# A minibinder for ACP phosphodiesterase

The starting design is a 64-residue minibinder that lays its second and third helices against ACP phosphodiesterase from Pseudomonadota. All structures and binding outcomes here are computed predictions, not laboratory measurements.

Target: MNYLAHLFLSRESPEAMIGGLLGDFVKGAVGPQYSPAVRAGILLHRDIDRFTDAHPTVRASRALVSPPRRRFAGILVDVFYDHFLARRWAEFCPTPLAEFTEGVYGILWPRRASFPERLQRILPHMRADDWLGSYAELWAVDAALNGIARRFHRFPRAAAFAGGVQELERNYSELENQFRAFFPELQRHTESRRTGAARLSHNPAPKEAAPQIALDEK

Starting design: SDDDDDFTEEDKKFFKALLKAVEKDIEYLLKKAEKAGLKKTPESKVIKPIVFLYLKIKKFLDKH

Backbone model:
Amino acid sequence: MNYLAHLFLSRESPEAMIGGLLGDFVKGAVGPQYSPAVRAGILLHRDIDRFTDAHPTVRASRALVSPPRRRFAGILVDVFYDHFLARRWAEFCPTPLAEFTEGVYGILWPRRASFPERLQRILPHMRADDWLGSYAELWAVDAALNGIARRFHRFPRAAAFAGGVQELERNYSELENQFRAFFPELQRHTESRRTGAARLSHNPAPKEAAPQIALDEK
Amino acid sequence: SDDDDDFTEEDKKFFKALLKAVEKDIEYLLKKAEKAGLKKTPESKVIKPIVFLYLKIKKFLDKH
């Protein structure tokens, strides 16, 4: 799943959202520099990806990708599911997408100094170009995949990204039906995991004198 | 997936080389965009898909 899904599924608290964002930038054991609530959000991010990668519906979607692009099926299906979540947003959230994304940036931006350095550098662009909502349009998916192919054309297999939107167009209804079947199951799964995340966030508060890498800034 | 079981050493070498090039390109794109002060440029428009590519390849390689 992408940032829109992770942030939506982690929306119960600012710290959970921050953990949901950090999950791609923190590797291995989640160290003590993160508050219990941020740590729970990082672990939830990893669990979402594990549940998604193992899910038979997601595997069926990946199997629809043609043989020449099969090695990129995971990357492509993540982009396609991002498209469906953004396009079908009203089916999953009563808050309009633009209002949701504005709220997310309002939570993340004040705390950005505590993020890993690369994420601090990325976040201004994420906000300015609205990465969370940007794949709602098919032309944006097409532009993204063709841009990858052009920039890395010296790599023989990166040419497979060119025209990769054809994999989506060819199987649009089936991929959409698979996403619409899958995402409610993911939502239910994360809701059960949030009970565990909430218990972790009620553990003793992190030391205020410790390095504040977590986003619990005053 | 069943396809992960057929993942070759050539595939792994390809993804590792691509990851290194993508990471280098992210540094270039971020430096250029920082000089532009968040003005929209051809470079700022491609940062999202290039960062997504980086994160997905890295996650895939860490799995293997």

The binder's helix 2 covers the target's Phe72, Phe152 and Phe155 and pairs acidic side chains with nearby arginines. Helix 3 rests against the target's Trp131 and Ile148, and its lysines reach the target's Asp24, Asp49 and Asp78. Each candidate makes substitutions in the baseline, the best binder so far, and is compared with it.

1. Q: The binder's Phe14, in helix 2, lies against the target's Phe72, Phe155 and Arg157. If we make F14M, do we lose affinity?
A: No, predicted affinity is kept, and the baseline stays. Methionine holds the same partners and adds the target's Ala158, suggesting that an aromatic ring is not essential here.

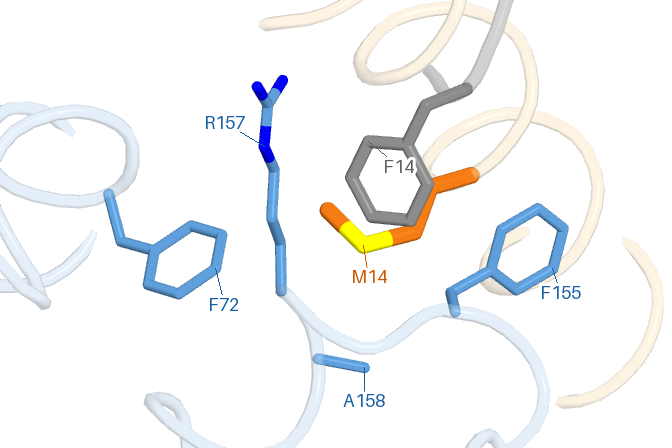
F14M beside Phe72, Phe155, Arg157 and Ala158, with the old side chain gray, the new one orange and target residues blue. Only one of the repeated predictions is pictured each time, with dashes for its possible hydrogen bonds; a bond that most other predictions lack is treated as absent in the text.

2. Q: Does F14R, replacing that same ring beside the target's Phe72, Phe155 and Arg157, strengthen binding?
A: No, predicted binding gets weaker. The binder shifts, and the arginine retains only Phe155 of those partners. A positive charge probably sits poorly near the target's Arg157.

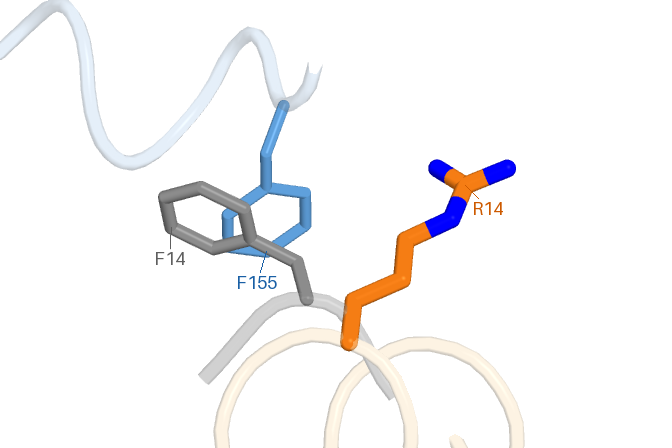
F14R beside the target's Phe155, with the old binder laid onto the new pose.

3. Q: In binder helix 2, Tyr28 grazes the target's Arg151, and Leu30 meets the target's Arg121 and Ile122. Do Y28F and L30A make a weaker binder?
A: Yes, a weaker binder is predicted. The new phenylalanine still only grazes Arg151, while alanine loses Ile122. Reduced hydrophobic contact is a plausible cause, though neither substitution is tested alone.

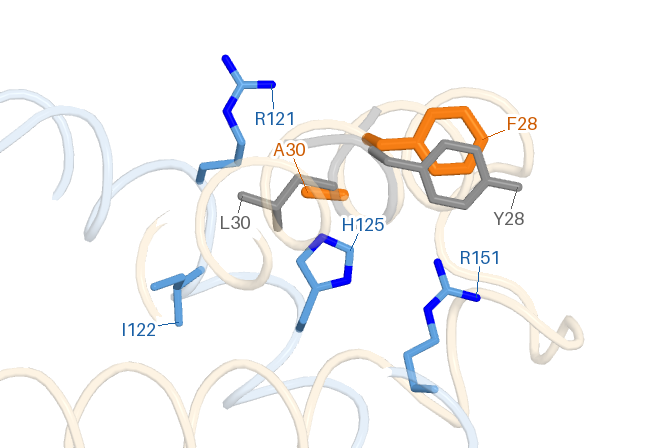
L30A and Y28F with the target's Arg121, Ile122, His125 and Arg151.

4. Q: The binder's Phe14 touches the target's Phe72, Phe155 and Arg157, while Ile47 in binder helix 3 touches the target's His125 and Trp131. Would F14S with I47V tighten or loosen the grip?
A: Neither, the prediction suggests, so the baseline stays. Serine keeps only Arg157, and valine only Trp131. The binder's Phe15 and Leu18 now reach Arg157 too, which may compensate.

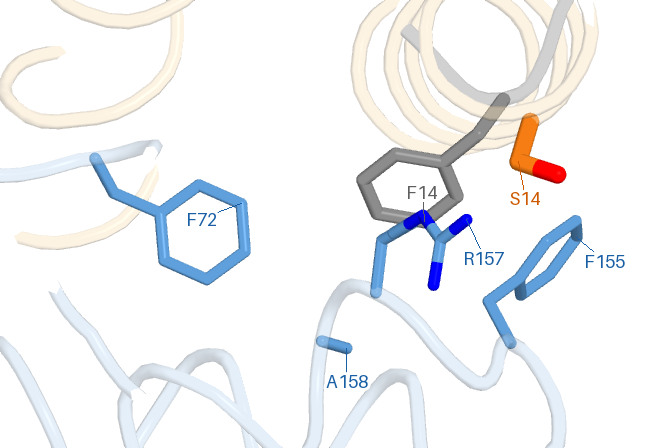
F14S with the target's Phe72, Phe155, Arg157 and Ala158.

5. Q: The binder's loop residue Phe7 brushes the target's Arg71, and Asp11 in binder helix 2 forms salt bridges with that arginine and Arg157. Should I expect F7E with D11S to boost binding?
A: No, expect no real change, and the baseline stands. Glutamate finds no steady partner, while serine hydrogen-bonds to Arg71, perhaps offsetting the lost salt bridges.

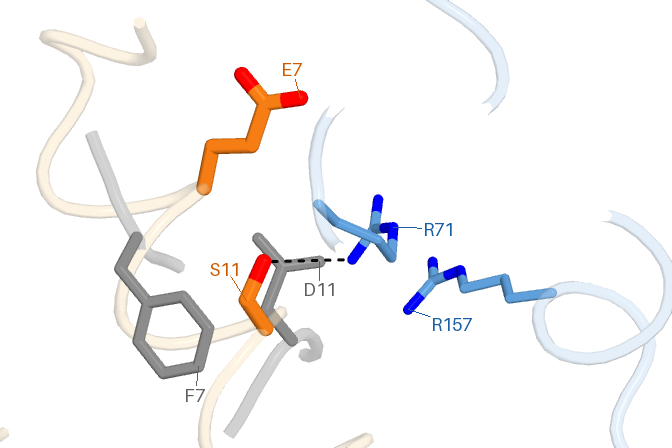
D11S and F7E with the target's Arg71 and Arg157.

6. Q: Val46, in binder helix 3, touches the target's Arg151. If we make V46M, do we lose affinity?
A: No, we gain predicted affinity, and this candidate becomes the baseline. Methionine keeps Arg151 and extends to the target's Gly147 and Ile148. Its longer, flexible side chain probably fills space that the tiny glycine leaves on the target helix.

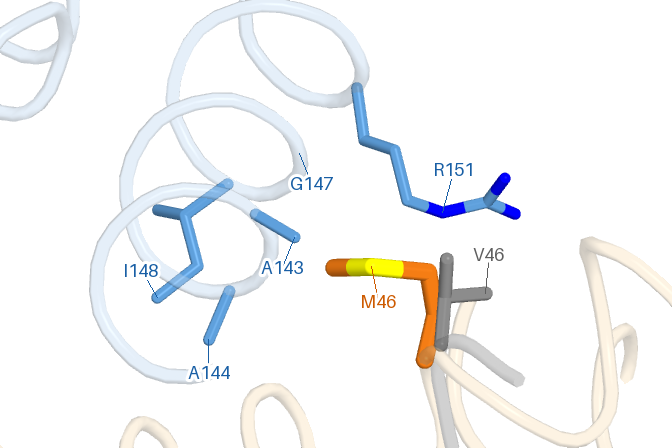
V46M with the target's Ala143, Ala144, Gly147, Ile148 and Arg151.

7. Q: In binder helix 3, Lys48 pairs with the target's Asp82, lies along Trp131 and Tyr135, and hydrogen-bonds to Ser134 and the Trp131 backbone. The binder's Phe52 meets the target's Asn2, Ile75, Asp78 and Val79. Does K48N with F52K strengthen binding?
A: No, modelled binding gets weaker. The binder shifts. Asparagine keeps Ser134 and some contact with Trp131, while the new lysine turns to the target's Tyr3, Tyr135 and Trp131 backbone. The lost salt bridge and lost hydrophobic contact could both contribute.

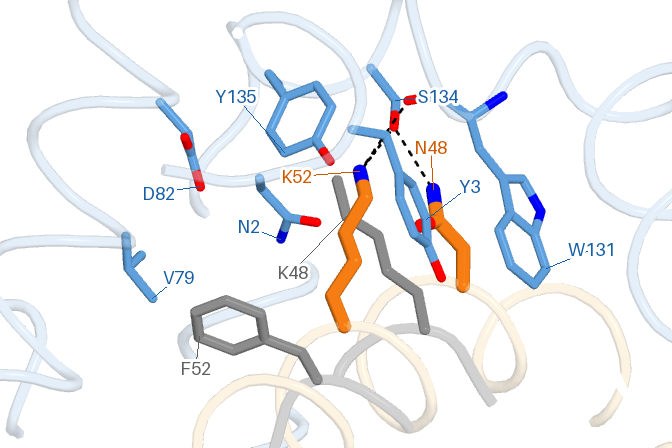
F52K and K48N with target residues including Tyr3, Asp82, Trp131, Ser134 and Tyr135.

8. Q: Glu23 in binder helix 2 forms a salt bridge with the target's Arg118, and the binder's loop residue Leu38 rests on the target's Pro124. Might E23I with L38K make a weaker binder?
A: Yes, it is predicted to be weaker. Isoleucine hardly reaches Arg118, and lysine has no lasting contact. Both substitutions also make the binder more positive near an arginine-rich surface, which may add to the cost.

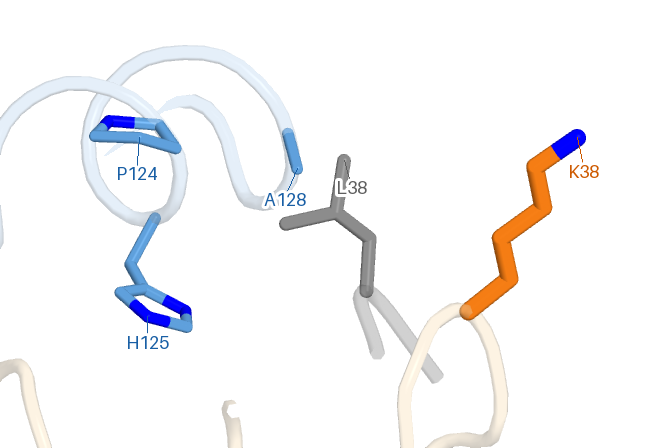
L38K with the target's Pro124, His125 and Ala128.

9. Q: Phe15 in binder helix 2 meets the target's Arg71 and Phe72, while Phe60 in binder helix 3 has no steady target contact. Would F15W with F60I tighten or loosen the grip?
A: Tighten it, by prediction, and both substitutions join V46M in the baseline. Tryptophan keeps both partners and adds the target's Ile75, which the new isoleucine also brushes. The larger ring may cover this patch better, but the gain belongs to the pair.

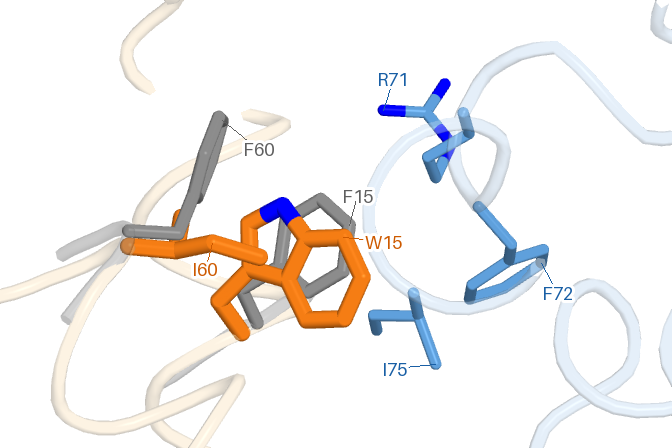
F15W and F60I with the target's Arg71, Phe72 and Ile75.

10. Q: Lys63, at the end of binder helix 3, forms a salt bridge with the target's Asp53. Should I expect K63H to boost binding?
A: No, expect about the same binding, so the baseline keeps lysine. Histidine makes no steady contact, which suggests that this peripheral salt bridge contributes little.

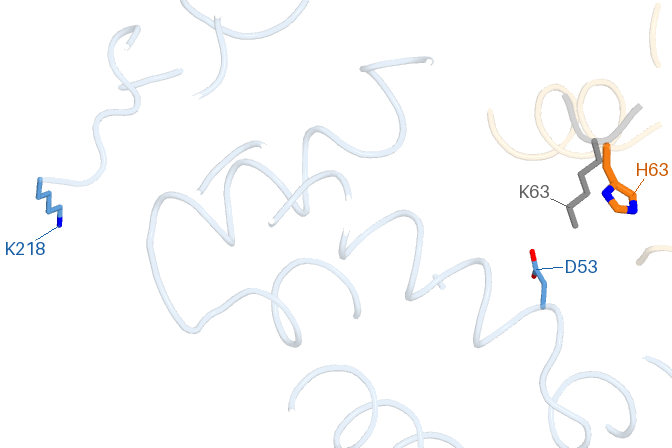
K63H with the target's Asp53 and Lys218.

11. Q: Glu34 in binder helix 2 pairs with the target's Arg121, and the binder's Phe52 meets the target's Asn2, Ile75, Asp78 and Val79. If we make E34R and F52L, do we lose affinity?
A: No, computed affinity is kept, though neither is carried forward. Arginine has no stable partner, and leucine settles against the target's Asn2 and Tyr3. The salt bridge seems dispensable, and leucine may supply enough hydrophobic bulk.

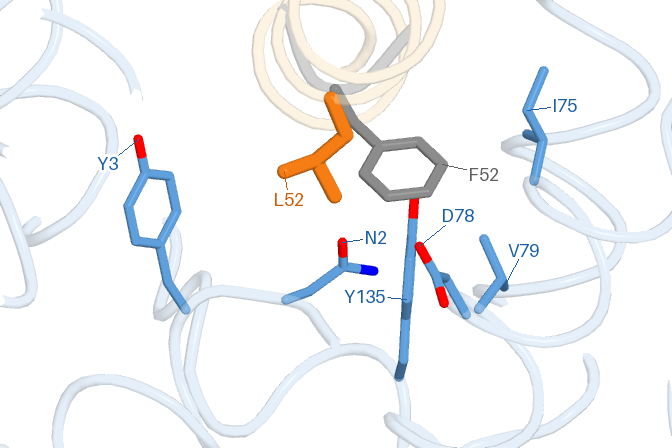
F52L with target residues including Asn2, Tyr3, Ile75, Asp78 and Val79.

12. Q: The binder's Lys48 engages the target's Trp131, Ser134 and Tyr135, and the binder's Phe52 still meets the target's Asn2, Ile75, Asp78 and Val79. Does K48L with F52T strengthen binding?
A: No, predicted binding gets far weaker. Leucine touches the target's Tyr3 and Trp131 but cannot make lysine's hydrogen bonds, and threonine only skims the target's Asn2 and Tyr3. Losing a polar anchor and nearby bulk together is the likely problem.

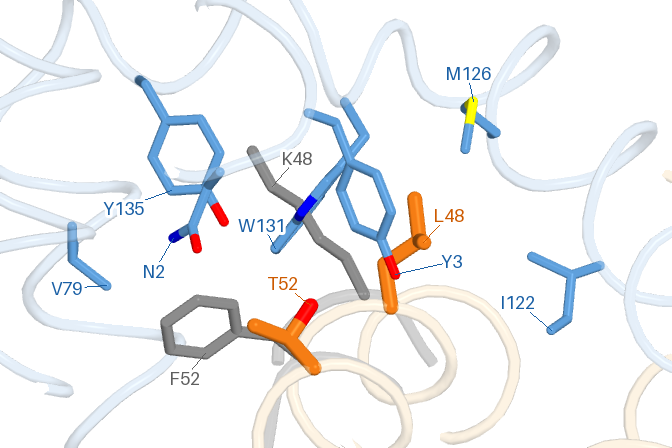
K48L and F52T with target residues including Asn2, Tyr3, Trp131 and Tyr135.

13. Q: Ile50, in binder helix 3, sits against the target's Arg151 and Phe152. Could you tell me whether I50W makes a weaker binder?
A: Yes, a weaker binder is expected. Tryptophan contacts the target's Ala144 and Ile148 instead, and the contacts of binder helix 2 rearrange. The ring may be too bulky for the space isoleucine occupies.

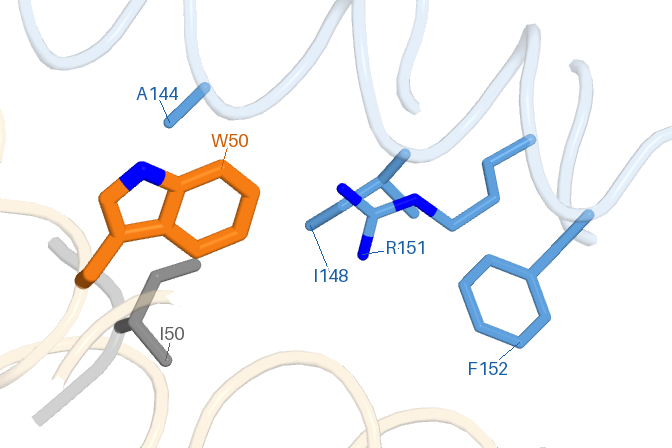
I50W with the target's Ala144, Ile148, Arg151 and Phe152.

14. Q: The binder's Phe14 now touches the target's Arg71, Phe72, Phe155 and Arg157, while Tyr54 in binder helix 3 grazes the target's Arg118. Would F14I with Y54F tighten or loosen the grip?
A: Loosen it greatly, by prediction. Isoleucine keeps only Phe155, which loses contact with the binder's Ala17, Leu18 and Ala21. The new phenylalanine still grazes Arg118. Since methionine and serine are tolerated in earlier candidates, losing the ring at 14 is an incomplete explanation. Isoleucine's branched shape or the missing tyrosine hydroxyl may matter.

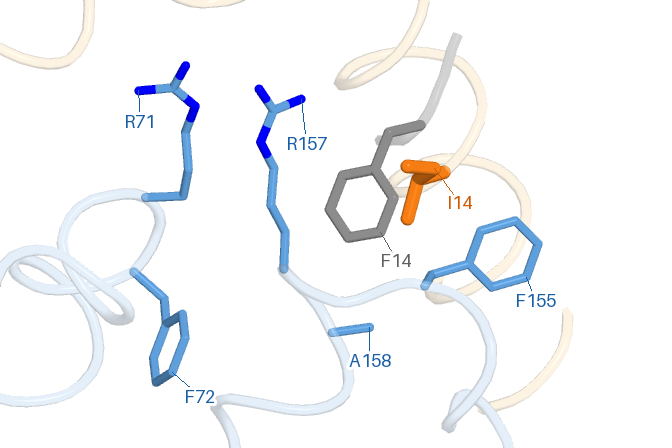
F14I with the target's Arg71, Phe72, Phe155, Arg157 and Ala158.

15. Q: Asp2 in binder helix 1 has no steady target contact, and the binder's Met46 lies on the target's Gly147 and Arg151. Should I expect D2Q with M46R to boost binding?
A: No, expect a decline. Glutamine only brushes the target's Arg71, while arginine gives up methionine's packing and brings a positive charge close to Arg151. Repulsion is a likely cause, although M46R is not tested alone.

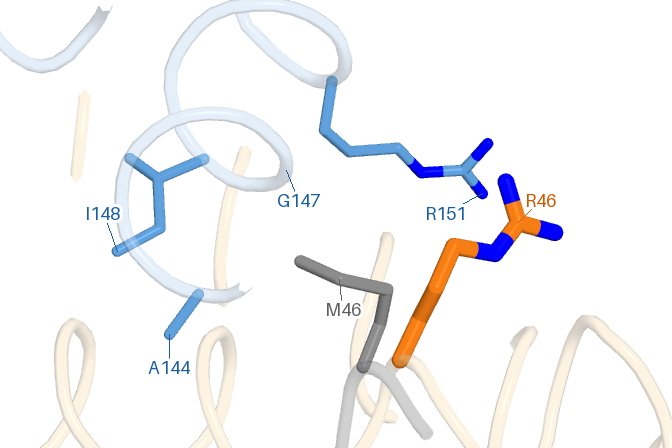
M46R with the target's Ala144, Gly147, Ile148 and Arg151.

16. Q: Leu18 in binder helix 2 touches the target's Phe152 and Phe155, and the binder's Lys63 pairs with the target's Asp53. If we make L18R and K63I, do we lose affinity?
A: Yes, predicted affinity falls sharply. Arginine keeps only Phe155, and isoleucine scarcely meets Asp53. Because K63H loses the same salt bridge at no clear cost, suspicion falls mainly on the charge that L18R brings to an aromatic patch.

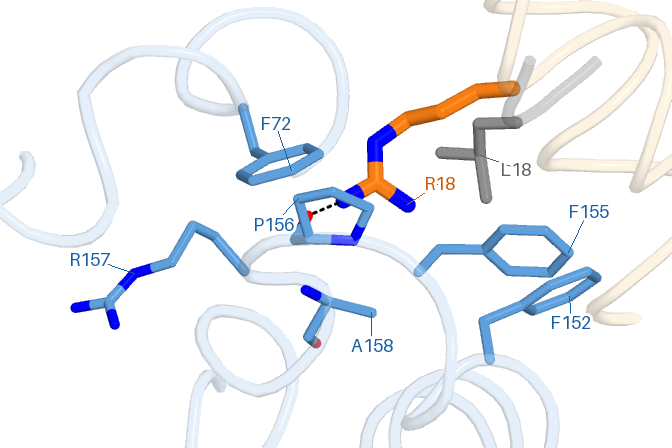
L18R with target residues including Phe72, Phe152, Phe155 and Arg157.

The best design is candidate 9, which carries F15W, V46M and F60I. It is predicted to bind far better than the start, and its interface is modelled with confidence.

Final design: SDDDDDFTEEDKKFWKALLKAVEKDIEYLLKKAEKAGLKKTPESKMIKPIVFLYLKIKKILDKH

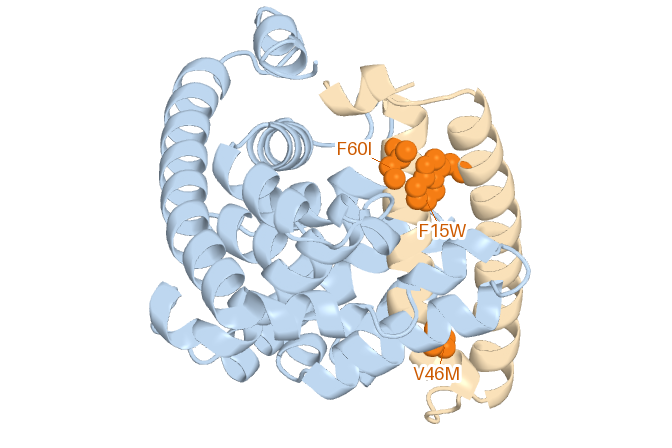
The final complex, with the target pale blue, the binder pale orange and side chains that differ from the start as orange spheres.

On binder helix 2, the predictions favor hydrophobic cover for the target's Phe72, Ile75, Phe152 and Phe155, supplied by the binder's Trp15, Leu18 and their neighbors. Position 14 accepts phenylalanine, methionine or, alongside I47V, serine. The binder's Glu23 and Leu30, and Leu38 in the following loop, look worth keeping, although that evidence comes from paired substitutions.

On binder helix 3, they favor methionine at 46 against the target's Gly147 and Arg151, a hydrogen-bonding lysine at 48, isoleucine over tryptophan at 50, and a sizeable hydrophobic side chain at 52. The binder's Ile60 is favored in company with Trp15.

Salt bridges from binder positions 11, 34 and 63 appear less important. The predictions disfavor arginine at 14 and probably at 18 and 46, where it meets an aromatic, already positive surface. They also disfavor pairing F14I with Y54F, and giving up the binder's Lys48 and Phe52 together.